A valine in a loop of the target, an AA1-like domain-containing protein from Daldinia, offers a binder both a backbone to pair with and a hydrophobic side chain to lean on. Here its partner is a 67-residue minibinder. Nothing is measured in a laboratory: structures and outcomes alike are computer predictions.

Target: MHFSILAFATFVFGQEILPVDTWTLFNSSIACDLETCQYNFFTYKHNSRETSECFLKLTGTPSTRSLFVDQTCQPDAQHTLTVSWAPDQSVILCIADIHENSNAFYGFEMWEIGENRIAPNKTEYVWRAGEVPPLSTTLTRPAIASQ

Starting binder: MINLADMTIPELEQYLAELNAELAALEAEGDGAPDPAEREREMRLVSEAILATKAEIFRQRRREAAQ

The two are predicted to dock like this:
Amino acid sequence: MHFSILAFATFVFGQEILPVDTWTLFNSSIACDLETCQYNFFTYKHNSRETSECFLKLTGTPSTRSLFVDQTCQPDAQHTLTVSWAPDQSVILCIADIHENSNAFYGFEMWEIGENRIAPNKTEYVWRAGEVPPLSTTLTRPAIASQ
Amino acid sequence: MINLADMTIPELEQYLAELNAELAALEAEGDGAPDPAEREREMRLVSEAILATKAEIFRQRRREAAQ
């Protein structure tokens, strides 16, 4: 193991940004008809051991590659849902907690989606909202060593 | 880490273009990827950054329209 990742993480000006929590989505279903999609899931927050529910019905289908930003969950309005559909009909969800100013991202493959389908549980790191990693460089993908 | 809220819309649009190019490059590697697990991890991170960047552009435009 080399120090390339550690050296990047240990720079004084760029103290390592650590995740603030992990959230597990469970009992997740995403189902679409011709014009709308329904999103329903529960979020378990590991730090607080609390569970919340998000249910949303939004106009727009995977074929339109719709983007929905900061849609307020029901019944738990503390959370918002941001949705981005990909051309292959997979989808990325961003679940944000507006009180904690934190969010997590979850990907669903198209075979996990559909009427009467419950996706597998998905556990992801929670980050402070608005923070993203820098673009990847050769420091994280050595061309030779990974062969 | 980059804080997207500190960027202007032109900077966010340039960053989004760079993220899309990186994702396309990762997709093109397919059979030639030397470490498939690392490639998949990087594609996930880039895709998450794309969504976060699109959302921030949307939020900033919404705030400008409300002024």

That valine is Val132. The binder's N-terminal loop runs alongside it, Ile2 making a backbone hydrogen bond with Val132 and Leu4 with target Gly130. Binder helix 2 covers target Ser84, Ile92 and Phe105, all in strands, and reaches the loop residues Val69 and Asp70. Each mutant is made from and compared with the reference, the highest-ranked design so far.

What does K54Y do in helix 2, where Lys54 just grazes target Leu67?

Result: The mutant ranks lower and cannot be placed reliably on the target. An aromatic ring may fit this edge less easily than a flexible polar chain, though so faint a contact explains little.

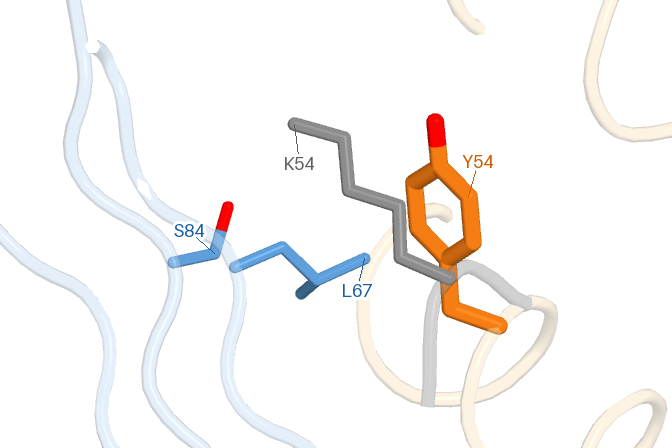
K54Y near target Leu67 and Ser84, with the old side chain gray, the new one orange and target residues blue. Throughout, dashed lines are the polar contacts of just the one model drawn; some don't hold up in repeat predictions, and the text doesn't count them.

Binder Pro34 sits in a loop and has no lasting target contact. How does P34Q fare?

Result: It is predicted to be tolerated, and the reference stays. Gln34 finds no partner either. The binder shifts, Tyr15 losing its packing against target Val132 and Leu135, and Glu18 against Leu135, which suggests that these helix 1 contacts matter little.

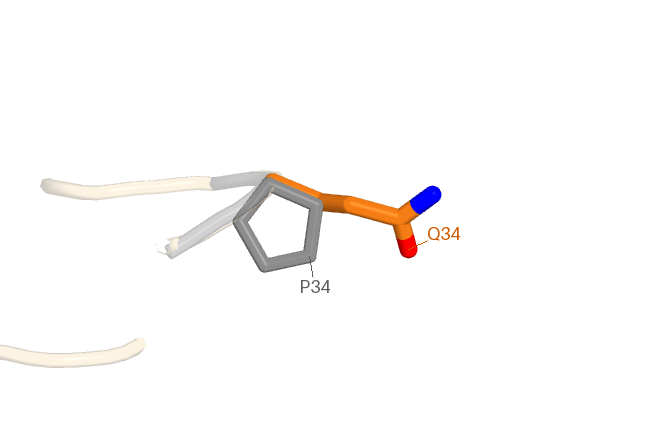
P34Q, with the old binder overlaid on the new pose and no target residue close enough to draw.

What if K54G removes the side chain that brushes target Leu67?

Result: This is predicted to impair binding, and no dependable pose emerges. Glycine may loosen helix 2. With tyrosine also ranking lower, the position seems to prefer a flexible, helix-friendly side chain.

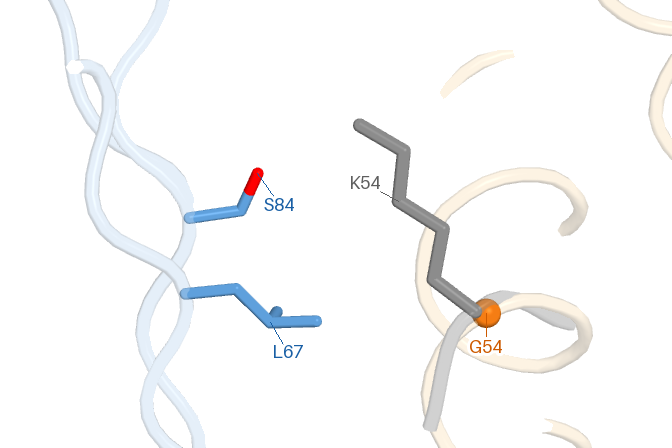
K54G overlaid on the earlier pose, with target Leu67 and Ser84.

Binder Met1 touches target Ile17 and Glu131, Glu48 lies on target Phe105 near the like-charged Glu124, and Leu51 covers target Ser84, Ile92 and Phe105. What comes of M1H+E48P+L51Y?

Result: The combination is predicted to be damaging and leaves the binder's placement uncertain. Proline could distort helix 2 and tyrosine could crowd the strands, but their effects cannot be separated here.

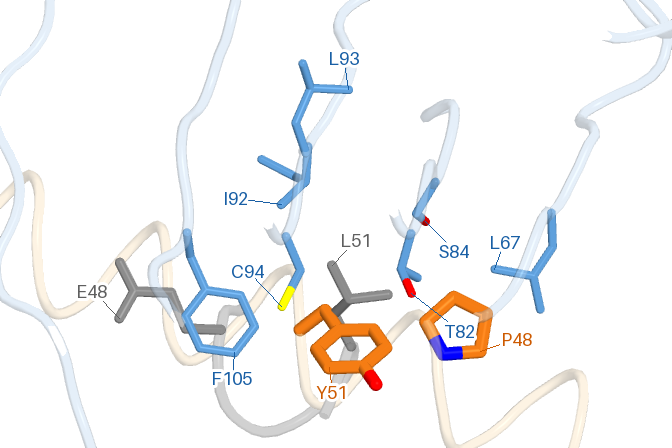
E48P+L51Y with target Leu67, Thr82, Ser84, Ile92 and Phe105.

In helix 1, Tyr15 rests against target Val132 and Leu135 and hydrogen-bonds to the Pro133 backbone. What is the effect of Y15V?

Result: The ranking is about level, so the reference is unchanged. Val15 keeps no regular contact, and the binder adopts a different pose. The tyrosine appears dispensable, although the rearrangement may compensate for its loss.

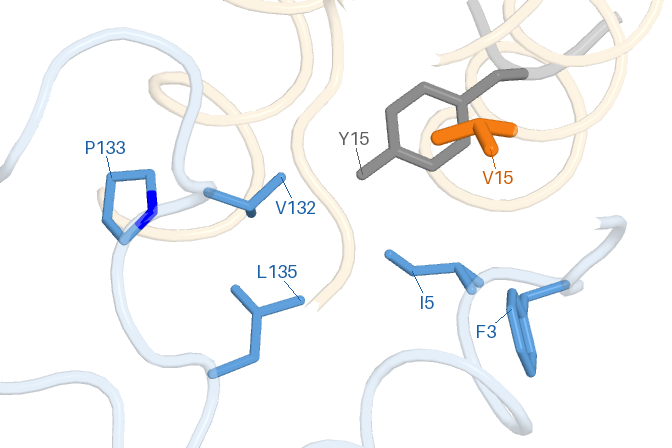
Y15V with target Phe3, Ile5, Val132, Pro133 and Leu135.

Arg59 and Arg62 in helix 2 form salt bridges with target Asp70, and Arg59 also touches Val69, while the binder's loop residue Asp35 has no consistent partner. How does D35L+R59L+R62L compare?

Result: It ranks lower, without a trustworthy pose. Leucine cannot pair with a carboxylate, so losing the bridges to Asp70 is a plausible cause, though D35L may contribute.

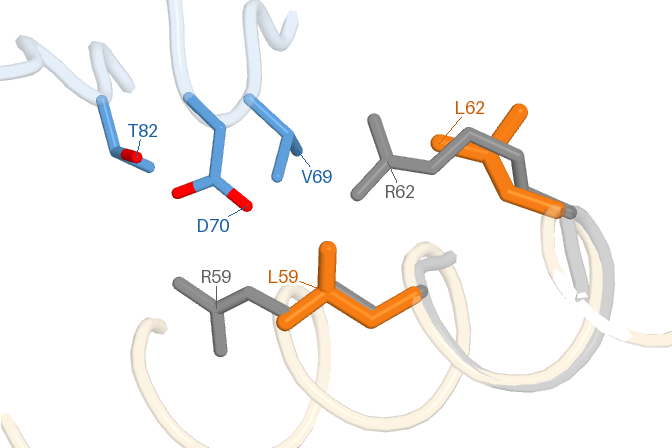
R59L+R62L overlaid on the earlier pose, with target Val69, Asp70 and Thr82.

Glu42 in helix 2 makes no lasting contact with the target. What happens when E42D shortens it?

Result: The mutation is predicted to be tolerated and is not carried forward. Asp42 skims target Thr137, and a shift undoes the packing of binder Tyr15 on Val132 and binder Glu18 on Leu135. Again, helix 1 seems to contribute little.

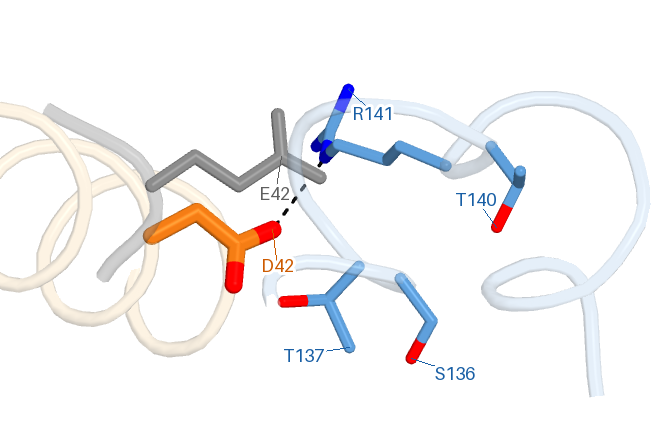
E42D with target Ser136, Thr137, Thr140 and Arg141.

Ala5, in the binder's N-terminal loop, does not consistently reach the target. What does A5L do?

Result: It is predicted to be advantageous and becomes the reference. Leu5 lies against target Gly130, as does the binder's Leu4 after a shift in pose. Binder Met1 trades target Glu131 for Gln15, and Tyr15 gives up its packing on Val132 and Leu135. Glycine leaves the backbone exposed, and the longer leucine probably covers that surface better.

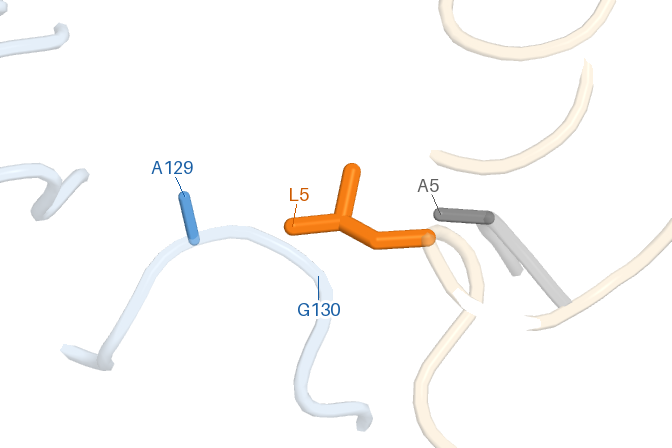
A5L with target Ala129 and Gly130.

Binder Met1 now touches target Gln15 and Ile17. How does M1H fare alone?

Result: The mutant ranks higher and is the new reference. His1 retains only the Ile17 contact, so added packing is not the explanation; a compact polar ring may simply suit this chain end. The earlier loss with M1H+E48P+L51Y more likely comes from the helix mutations, though the background differs.

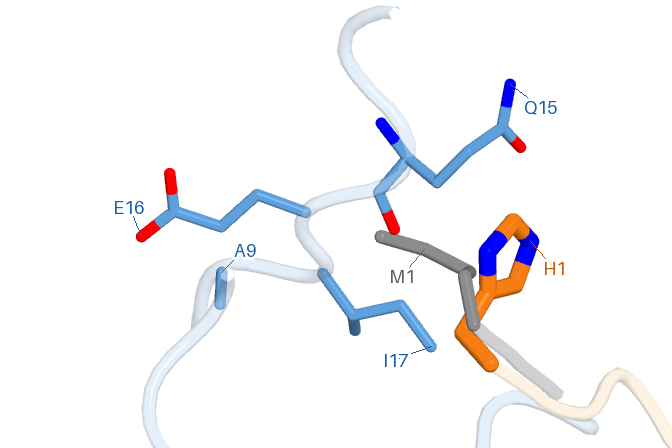
M1H with target Ala9, Gln15, Glu16 and Ile17.

Binder Asn3 now sits against target Gly130, Glu18 in helix 1 has no regular partner, and Ala49 in helix 2 lightly touches target Val132 and Leu135. What follows from N3D+E18V+A49E?

Result: Together they are predicted to impair binding. The binder sits differently, and none of the new side chains holds a target contact. Negative charge might be unwelcome near target Glu131 or the hydrophobic Val132 and Leu135, but no single mutation can be blamed.

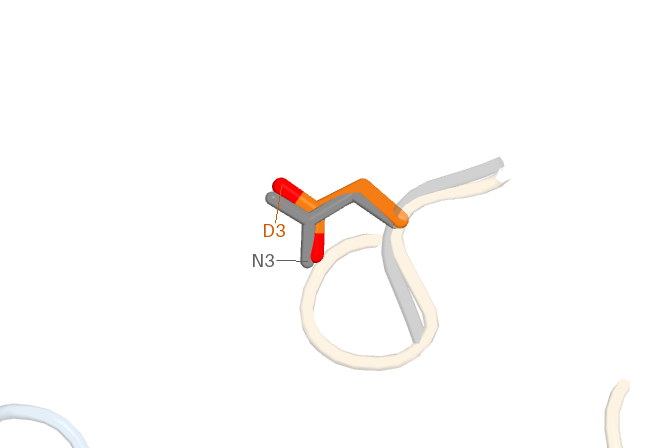
N3D, with the old binder superposed on the new pose and no target residue within drawing range.

What if H1F exchanges the binder's ring on target Ile17 for a purely hydrophobic one?

Result: The mutant ranks far lower. Phe1 does not settle on the target, the pose moves, and binder Asn3 loses Gly130. Since methionine and histidine both reach Ile17, phenylalanine may be too bulky and rigid to fit there.

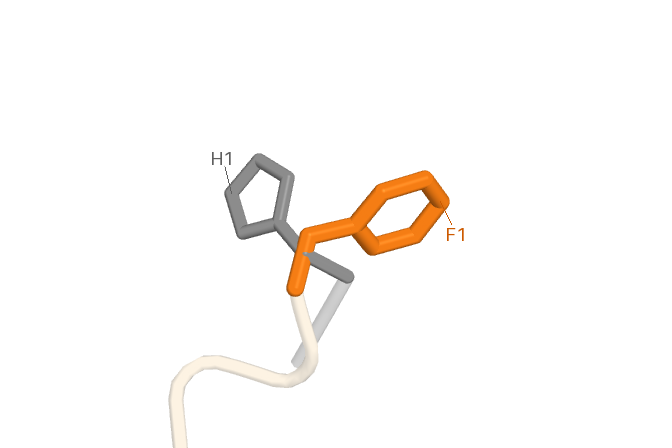
H1F, with the old binder laid over the new pose and no target residue near enough to show.

Leu51 in helix 2 now nestles among target Thr82, Ser84, Ile92 and Phe105. What is the effect of L51F?

Result: It is predicted to be severely damaging, and no reliable placement is found. The strand surface probably leaves too little room for a ring, consistent with the earlier mutant containing L51Y.

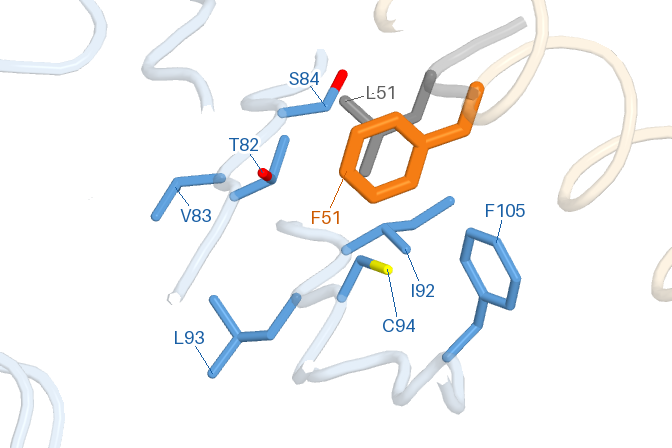
L51F with target Thr82, Ser84, Ile92, Cys94 and Phe105.

Glu40, early in helix 2, has no stable partner on the target. What does reversing its charge with E40K do?

Result: This is predicted to improve binding, and the mutant becomes the reference. The pose adjusts and Lys40 forms a salt bridge with target Glu109. Presenting a positive charge to this acidic residue is the likely benefit.

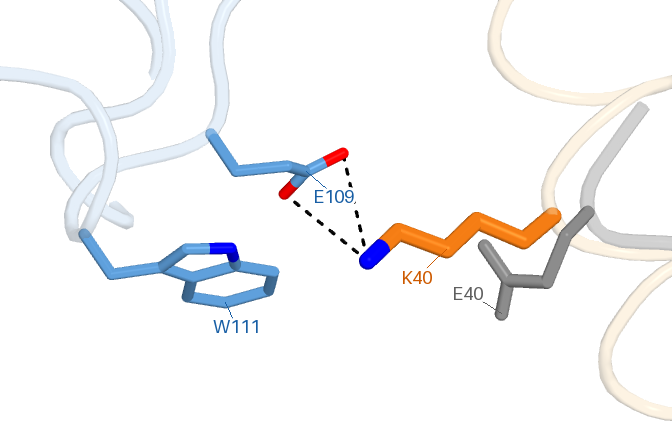
E40K with target Glu109 and Trp111.

Binder Asn3 rests on target Gly130. How does the longer amide of N3Q compare?

Result: It ranks lower. Gln3 touches and hydrogen-bonds to target Glu131 instead. The new bond apparently does not make up for the shorter side chain's fit at Gly130.

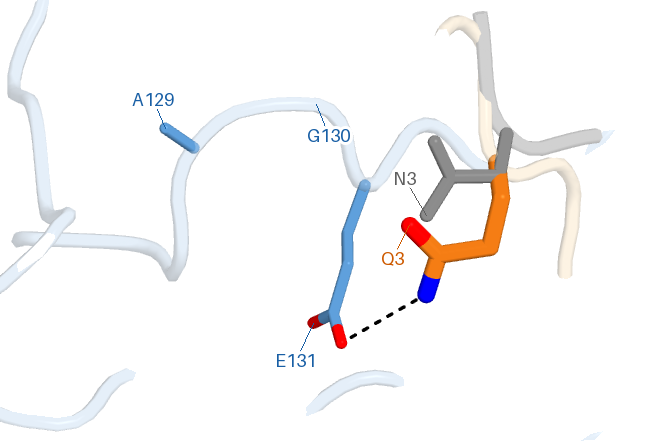
N3Q with target Ala129, Gly130 and Glu131.

With Lys40 in the reference, and Leu51 still on target Thr82, Ser84, Ile92 and Phe105, what does L51F do?

Result: It again ranks far lower. This time Phe51 has a modelled position, keeping those neighbours and adding target Leu67, Val83 and Cys94, but binder Lys40 loses its bridge to Glu109. The ring may wedge the helix out of place, so touching more of the target need not help.

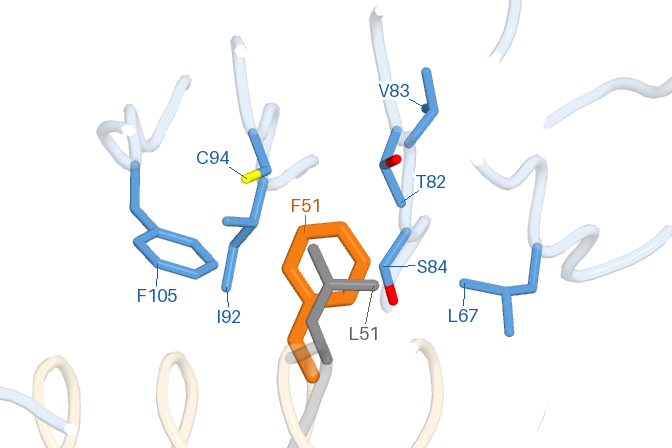
L51F with target Leu67, Thr82, Val83, Ser84, Ile92, Cys94 and Phe105.

Along helix 2, Leu51 occupies that same patch, Lys54 grazes target Leu67, and Phe58 leans on target Val69. What comes of L51S+K54Q+F58V?

Result: The combination is predicted to be advantageous and is carried forward. Ser51 hydrogen-bonds to target Ser84, Gln54 brushes Leu67 and Ser84, and Val58 stays on Val69. As the pose shifts, binder Arg62 exchanges its Asp70 salt bridge for packing on Val69 and a hydrogen bond to that residue's backbone. Smaller side chains may let the helix seat more comfortably, but the credit cannot be divided.

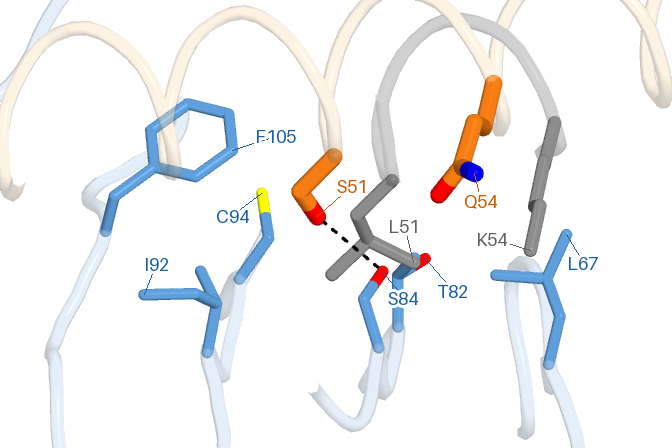
L51S+K54Q with target Leu67, Thr82, Ser84, Ile92, Cys94 and Phe105.

The best design overall carries M1H+A5L+E40K+L51S+K54Q+F58V. It ranks far higher than the start, and its interface is predicted with confidence.

Final binder: HINLLDMTIPELEQYLAELNAELAALEAEGDGAPDPAERKREMRLVSEAISATQAEIVRQRRREAAQ

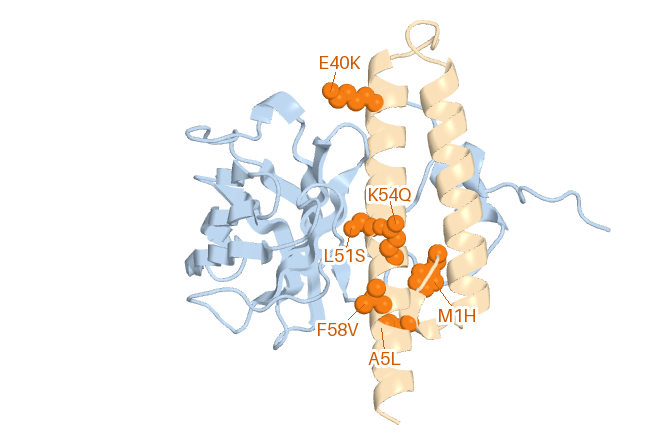
The final complex, with the target pale blue, the binder pale orange and side chains that differ from the start as orange spheres.

Against this target, the predictions favor an N-terminal loop whose Ile2 and Leu4 pair with the backbone of target Val132 and Gly130. Around them, they prefer histidine at binder position 1 against Ile17, and asparagine at 3 and leucine at 5 against Gly130. Helix 1 contacts appear optional.

On helix 2, they favor Glu48 and Ala52 over target Phe105, Ala49 on Leu135, and the small hydrophobic Ala55 and Val58 on Val69. Serine at 51 suits target Ser84, at least alongside Gln54 and Val58. Basic side chains flank this surface: binder Arg44 pairs with target Glu124, Arg59 with Asp70, and Arg62 with the Val69 backbone. Lysine is also favored at 40, although its bridge to Glu109 is not among the final contacts.

The predictions disfavor phenylalanine at binder positions 1 and 51 most strongly, and also glutamine at 3 and tyrosine or glycine at 54. Proline within helix 2, acids at 3 and 49, and leucines replacing Arg59 and Arg62 look risky too, though that evidence comes only from combined mutations.